# Nanobody substitutions against a RelE/ParE family toxin

The target is a type II toxin-antitoxin system RelE/ParE family toxin from Gammaproteobacteria.

Target sequence: MEIKWLRKAIANIEAEFRYIAEEHPQAAERFINEVWRLTQLLKEQPAMGQEGRVPETRELILHNYPYIIPYRVRNNTIQVLRVFHSHRRTPTKW

Starting nanobody, numbered sequentially: QVQLQESGGGLVQPGGSLRLSCAASGSISLLYNMGWYRQAPGKQREQVATIDLGGSTDYADSVKGRFTISRDNAKNTVYLQMNSLKPEDTAVYYCNAIRLFSTTGDTESWGQGTQVTVSS

The predicted pose of the binder on its target:
Amino acid sequence: MEIKWLRKAIANIEAEFRYIAEEHPQAAERFINEVWRLTQLLKEQPAMGQEGRVPETRELILHNYPYIIPYRVRNNTIQVLRVFHSHRRTPTKW
Amino acid sequence: QVQLQESGGGLVQPGGSLRLSCAASGSISLLYNMGWYRQAPGKQREQVATIDLGGSTDYADSVKGRFTISRDNAKNTVYLQMNSLKPEDTAVYYCNAIRLFSTTGDTESWGQGTQVTVSS
């Protein structure tokens, strides 16, 4: 099963990486590695995320970071929709 | 899409040195792995050296102690310093980059290659 990232999800990751790296470059690298590690597990367990707040989506929760990764499965492909701070309001659609 | 542009190849005598450069352009700044591969005529492409985002390196046994890979993340550029060159280092050298996050699932990019020739 393949993973594809929406442009907004990539933009989220890049913005967070730059923000963290300004003061804490090694923490920024750890953030990138954790996002990668958790999303790669979806290849073997696409249902491992909790039921999403938006219909037909699921959400990965980053335990060591205040981030949520909404995703959906379409046509044997995992689509990562966003990477956002867990305290932000969830939109009605992705 | 990441586009990779190699430079620095050429003709050099045995024992000489060359520095290859590979600049990434056209895309995001988060290239996870960058590296150099080489292919001599009639042979398979082989890894020469890689460097990850954190600066961890890996070298082929045949180049350890002679070649040094480095990267400048601000410029999205990777370098290969090649010292004590031998005729068996003669090959086309290709830059490779891997990004983790892609809209298409296509995470690997290759340059067009630069010729390195070591001969007397």

All structures and binding changes here are computed predictions, unconfirmed by measurement.

## Tyr32→Asn

True or false: the Tyr32→Asn variant is predicted to bind less tightly than the starting design?

False; it is predicted to bind more tightly and becomes the baseline. In CDR1, Tyr32 only grazes the target's Asn33, and its replacement makes no steady contact. Neighboring Leu31 gains packing against the target's Glu14 and Phe17, so removing the ring may let the loop settle.

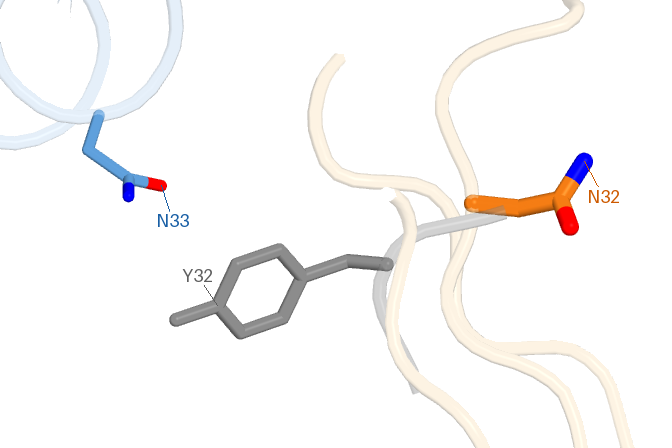
Tyr32→Asn near the target's Asn33, with the old side chain gray, the new one orange and target residues blue. Each close-up shows one of several predicted models, with close polar atoms joined by dashes; the description keeps to bonds found in a majority of the models.

## Ser102→Asp

Does the nanobody attach better after Ser102→Asp?

No, predicted attachment is far weaker. Ser102 in CDR3 forms a backbone-to-backbone hydrogen bond with Trp5 on a target strand, while the variant has no reliable pose. Aspartate could make the same bond, so the contacts leave this loss unexplained.

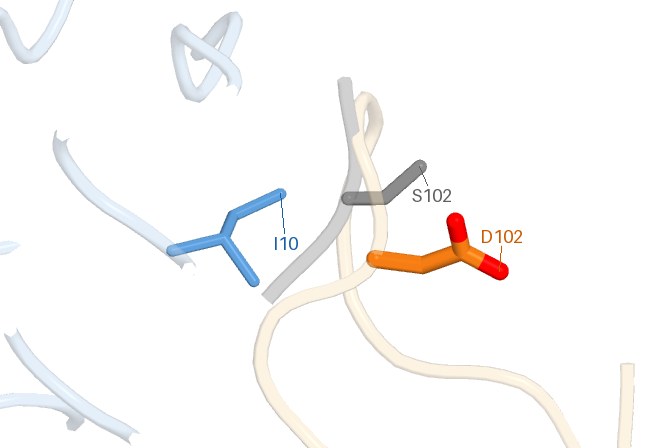
Ser102→Asp near the target's Ile10.

## Leu31→Arg

How would Leu31→Arg change engagement with the target?

It weakens predicted engagement, leaving the pose uncertain. Leu31 lies against the target's Ile13, Glu14, Phe17 and Ile32, a largely hydrophobic patch that probably accommodates a charged side chain poorly.

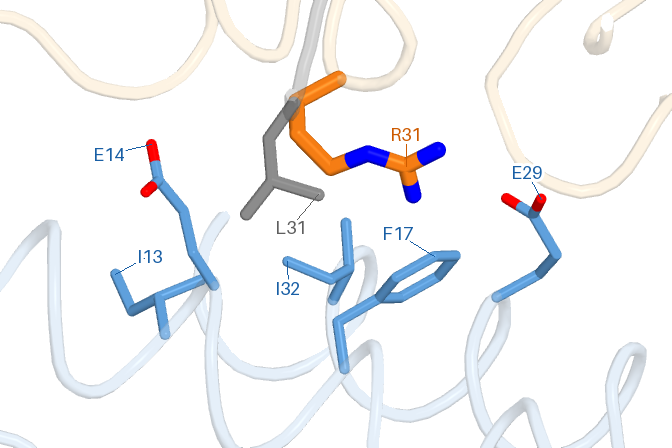
Leu31→Arg with the target's Ile13, Glu14, Phe17 and Ile32.

## Phe101→Tyr

Is the Phe101→Tyr variant a poorer binder than the baseline?

Yes, it is predicted to be much poorer, with no dependable pose. Phe101 in CDR3 nestles among the target's Trp5, Ile10, Ile13, Ile32, Val35 and Trp36. This greasy pocket may lack room or a partner for the added hydroxyl.

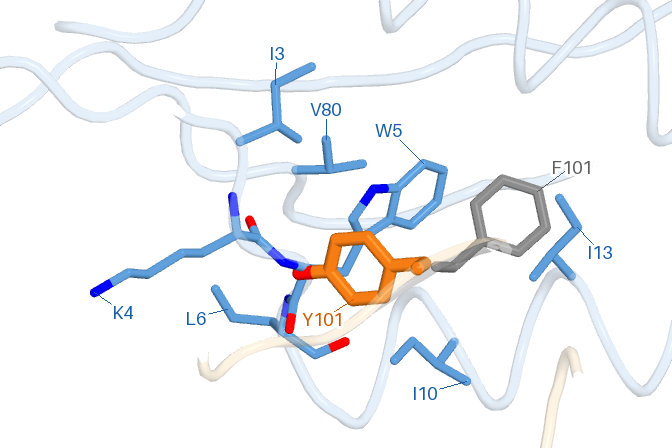
Phe101→Tyr, overlaid on the baseline pose, near the target's Trp5, Ile10 and Ile13.

## Leu31→Phe, Gly54→Leu, Phe101→Trp, Gly105→Asn

True or false: combining Leu31→Phe, Gly54→Leu, Phe101→Trp and Gly105→Asn loosens predicted binding?

True, greatly, and no trustworthy pose emerges. Leu31 and Phe101 fill hydrophobic sites in the baseline, while Gly54 brushes the target's Glu29 and Gly105 its Ile3 and Lys4. Every replacement is larger, suggesting crowding, though none can be singled out.

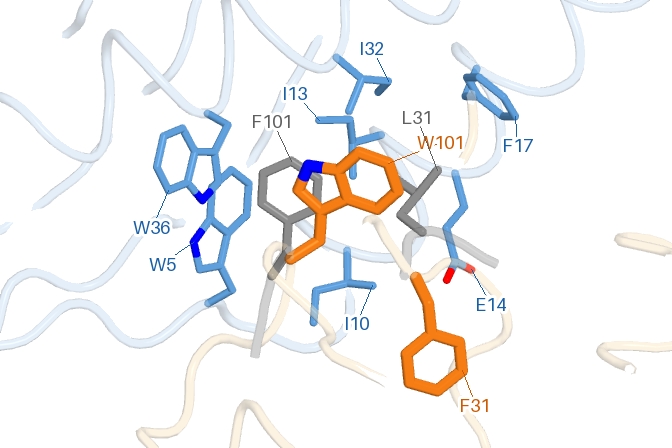
Phe101→Trp and Leu31→Phe, overlaid on the baseline pose, near the target's Trp5, Phe17 and Trp36.

## Thr104→Asn

Could you say whether Thr104→Asn improves attachment?

It does not; the variant is expected to attach less well. Thr104 in CDR3 lightly touches the target's Glu2 and Lys4, whereas asparagine holds no steady contact. Threonine's branched side chain may help shape the loop beside this strand.

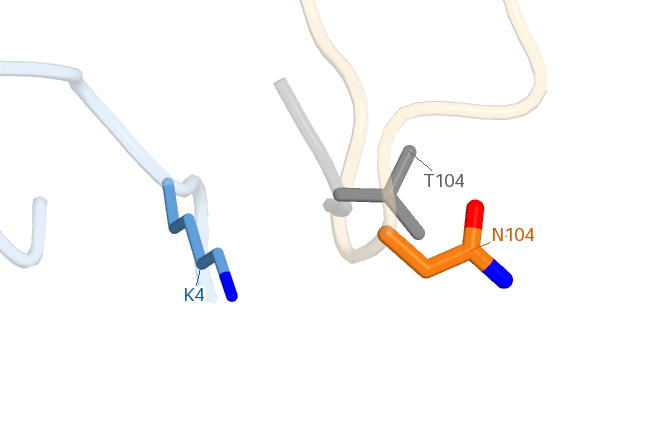
Thr104→Asn near the target's Lys4.

## Ser29→Tyr, Ser102→Ile, Thr103→Asn, Gly105→Leu

How would Ser29→Tyr, Ser102→Ile, Thr103→Asn and Gly105→Leu change engagement?

They sharply weaken predicted engagement, and the pose becomes unreliable. In the baseline, Ser29 hydrogen-bonds to the target's Glu14, Ser102 pairs with its Trp5, Thr103 rests on its Arg7, and Gly105 skims its strand. With CDR1 and CDR3 altered together, the cause stays open.

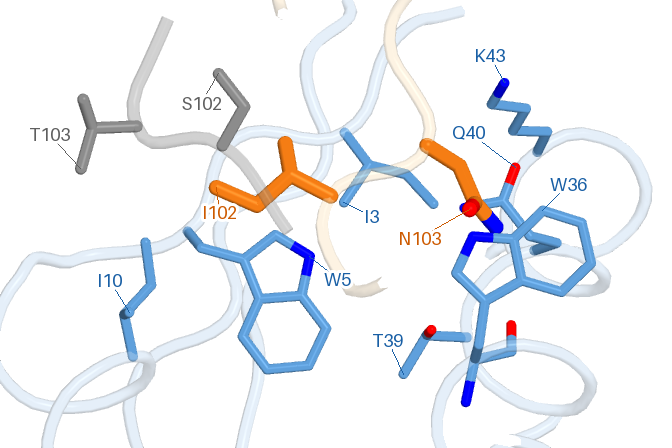
Thr103→Asn and Ser102→Ile, overlaid on the baseline pose, near the target's Trp5, Ile10 and Trp36.

## Ser29→Thr, Leu30→Phe, Leu31→Phe, Gly54→Ser

Is the variant with Ser29→Thr, Leu30→Phe, Leu31→Phe and Gly54→Ser a poorer binder?

No, it is predicted to be about equivalent, and the baseline stays. Phe30 takes over Leu31's patch on the target, while Phe31 and Ser54 make no steady contact. Hydrogen bonds from positions 29 and 30 to the target's Glu14 disappear, and Thr29 meets its Phe17 as Leu53 leaves it. These trades appear to cancel.

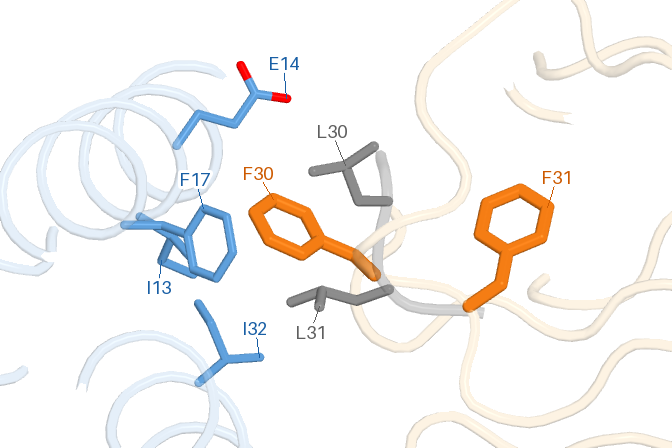
Leu30→Phe and Leu31→Phe, with the baseline overlaid on the new pose, by the target's Ile13, Glu14, Phe17 and Ile32.

## Asp52→Ser, Leu53→Ile, Gly54→Val, Ser56→Asn

True or false: Asp52→Ser, Leu53→Ile, Gly54→Val and Ser56→Asn together loosen predicted binding?

False; predicted binding tightens, and this CDR2 variant becomes the baseline. Asp52 puts negative charge beside the target's Glu29, whereas Ser52 hydrogen-bonds to it. Val54 adds packing against the target's Phe17, Pro25 and Glu29, and Asn56 bonds to its Gln26 and Glu29. Ile53 keeps the target's Phe17 but loses its Ile32. Relieved repulsion and fuller packing plausibly share the credit.

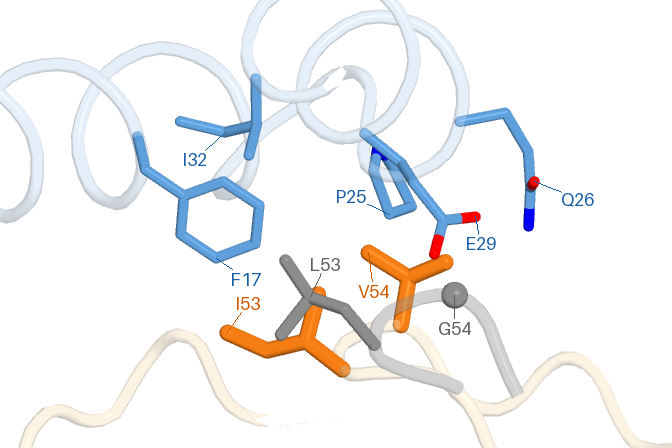
Gly54→Val and Leu53→Ile with the target's Phe17, Pro25 and Glu29.

## Leu31→Val, Val54→Tyr, Asn56→His, Phe101→Tyr

Does the nanobody attach better after Leu31→Val, Val54→Tyr, Asn56→His and Phe101→Tyr?

No, modelled attachment is far weaker, with no credible pose. The substitutions alter CDR1 packing, the new CDR2 contacts and the residue filling the target's pocket. Tyr101 was very damaging alone and may suffice to explain this.

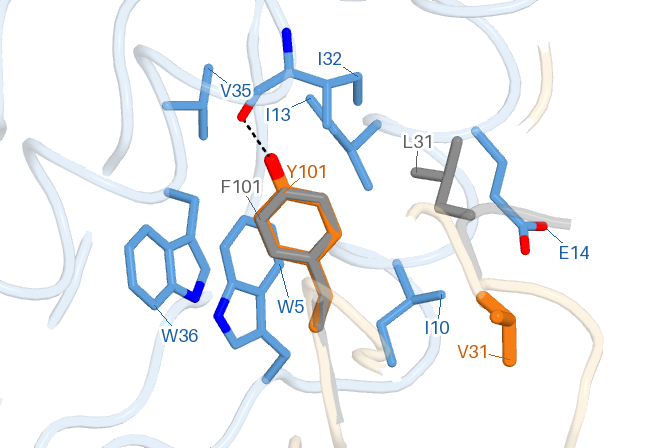
Phe101→Tyr and Leu31→Val near the target's Trp5, Ile13, Ile32 and Trp36.

## Asn32→Tyr, Ser52→Asp, Ile53→Leu, Asn56→Ser

How would Asn32→Tyr, Ser52→Asp, Ile53→Leu and Asn56→Ser change engagement?

These reversions weaken predicted engagement. Asp52 again faces the target's Glu29, and the hydrogen bonds from positions 52 and 56 vanish. With Tyr32 back, Leu31 loses packing as Leu30 gains some. Leu53 regains the target's Ile32, apparently too little to compensate.

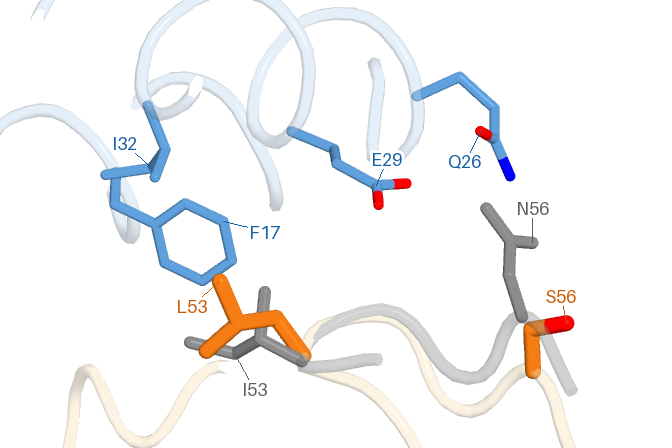
Ile53→Leu and Asn56→Ser with the target's Phe17, Gln26, Glu29 and Ile32.

## Ser102→Trp

Is the Ser102→Trp variant a poorer binder?

Yes, far poorer in the prediction, and its pose is uncertain. A bulky indole may be hard to fit where the nanobody's backbone must approach the target's Trp5.

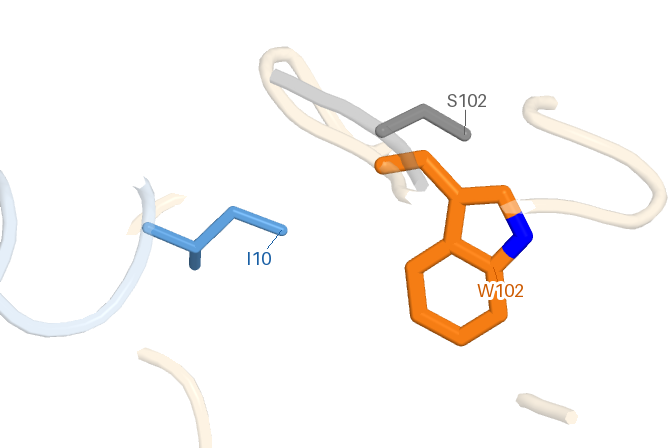
Ser102→Trp near the target's Ile10.

## Gly105→Arg

True or false: the Gly105→Arg variant is expected to bind less tightly?

True, predicted binding is weaker. Gly105 skims the target's Ile3 and Lys4, while arginine only grazes its Glu2, forming no steady salt bridge. CDR3 may benefit from glycine's flexibility here.

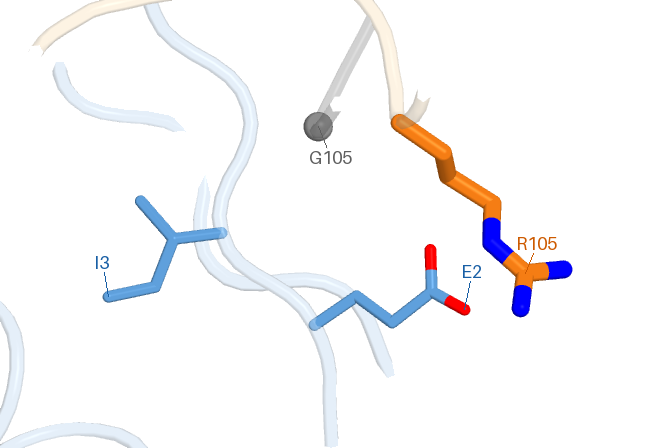
Gly105→Arg near the target's Glu2 and Ile3.

## Asn56→Ser

Could you say whether Asn56→Ser alone improves attachment?

Predicted attachment is about as before, so Asn56 stays. Its hydrogen bonds to the target's Gln26 and Glu29 dwindle to light touches with serine. They seem dispensable, pointing to the other substitutions for the earlier CDR2 gain.

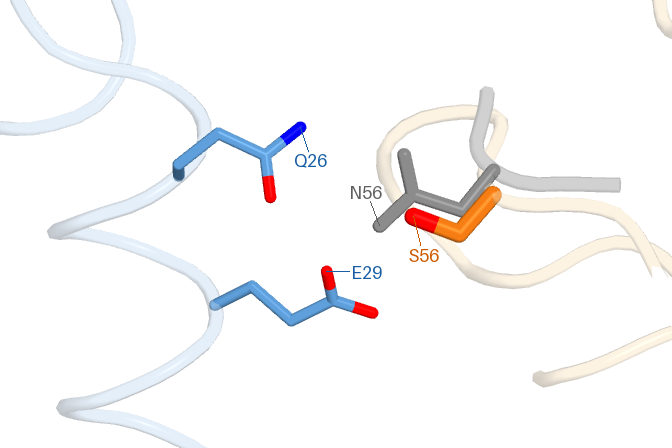
Asn56→Ser with the target's Gln26 and Glu29.

## Asn33→Leu

How would the nanobody's Asn33→Leu change engagement?

It strengthens predicted engagement and sets a new baseline. Neither residue steadily touches the target. Elsewhere in CDR1, Leu30 gains packing on the target's Glu14, Ser29 loses its bond there, and Leu31 leaves the target's Ile13 and Glu14. These shifts do not clearly explain the gain.

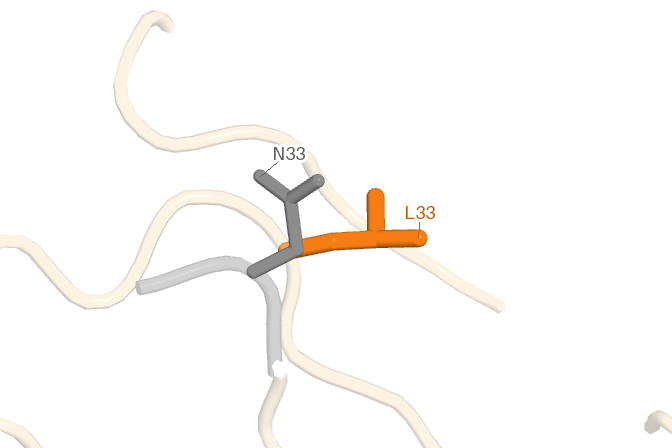
Asn33→Leu, with no target residue close enough to draw.

## Ile28→Val, Arg99→Gln, Ser102→Asp, Asp106→Glu

Is the variant with Ile28→Val, Arg99→Gln, Ser102→Asp and Asp106→Glu a poorer binder?

No, it is predicted to be better and becomes the baseline. Val28 brushes the target's Glu14, and Ser29 recovers its hydrogen bond there. Positions 99 and 106 still make no steady contact. Asp102, very harmful alone in an earlier baseline, now preserves the backbone bond to the target's Trp5. Its effect seems to depend on context, and no single substitution can be credited.

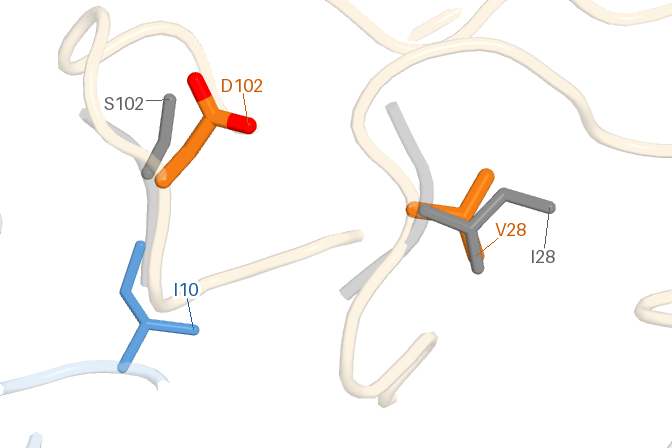
Ser102→Asp and Ile28→Val, with the target's Ile10.

## Val28→Ser, Ser29→Arg, Leu30→Phe, Thr104→Gln

True or false: Val28→Ser, Ser29→Arg, Leu30→Phe and Thr104→Gln together loosen predicted binding?

True, predicted binding is looser. Ser28 loses touch with the target's Glu14, and Arg29 only grazes it where serine made a hydrogen bond. Phe30 covers the same target residues as leucine, and Gln104 brushes only the target's Lys4. Phe101 gains the target's Val35, but the lost polar contacts may matter more.

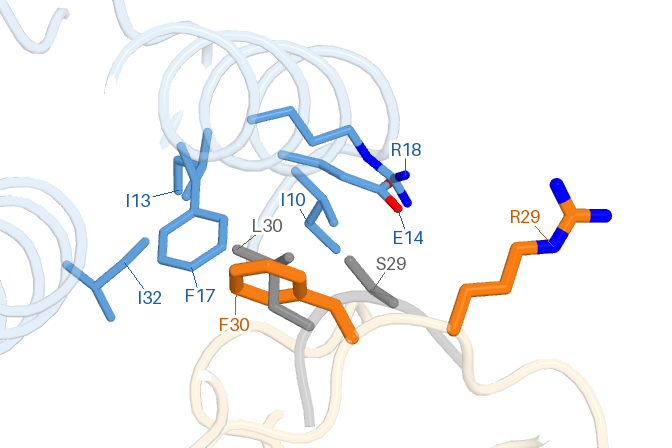
Leu30→Phe and Ser29→Arg near the target's Glu14, Phe17 and Ile32.

## The overall best design

The best design is the baseline established by Ile28→Val, Arg99→Gln, Ser102→Asp and Asp106→Glu. It also carries Tyr32→Asn, Asn33→Leu, Asp52→Ser, Leu53→Ile, Gly54→Val and Ser56→Asn. It is predicted to bind far better than the start, with a confidently modelled interface.

Final sequence: QVQLQESGGGLVQPGGSLRLSCAASGSVSLLNLMGWYRQAPGKQREQVATISIVGNTDYADSVKGRFTISRDNAKNTVYLQMNSLKPEDTAVYYCNAIQLFDTTGETESWGQGTQVTVSS

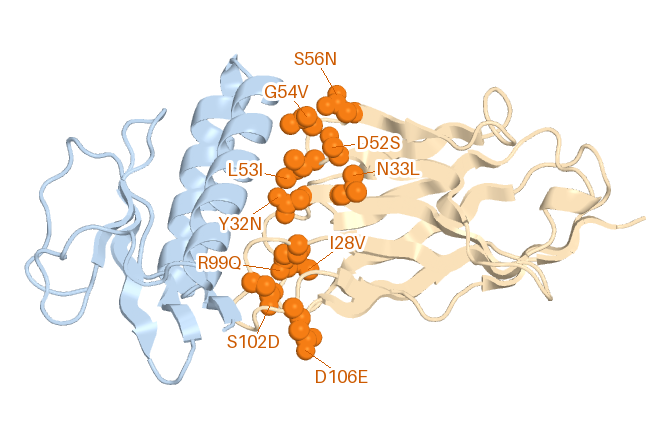
The final complex, with the target pale blue, the nanobody pale orange and side chains that differ from the start as orange spheres.

## What the predictions favor

In CDR3, the predictions favor phenylalanine at 101, set among the target's Trp5, Ile13, Ile32 and Trp36. Leu100 and Thr107 also lean on that Trp36, and Thr103 on the target's Arg7. Position 102 needs to keep its backbone bond to the target's Trp5, which serine allows and aspartate allows in some contexts. Thr104 and Gly105 are best retained.

The target's helical patch around Phe17 favors hydrophobic side chains, supplied by Leu30, Ile53 and Val54. Small neutral hydrogen-bond donors suit its acidic residues, with Ser29 at Glu14 and Ser52 at Glu29, while Asn56 appears optional. Asn32 and Leu33 seem to help indirectly.

The predictions argue against tyrosine at 32 or 101, tryptophan at 102, arginine at 31 or 105 and, less directly, negative charge beside the target's Glu29.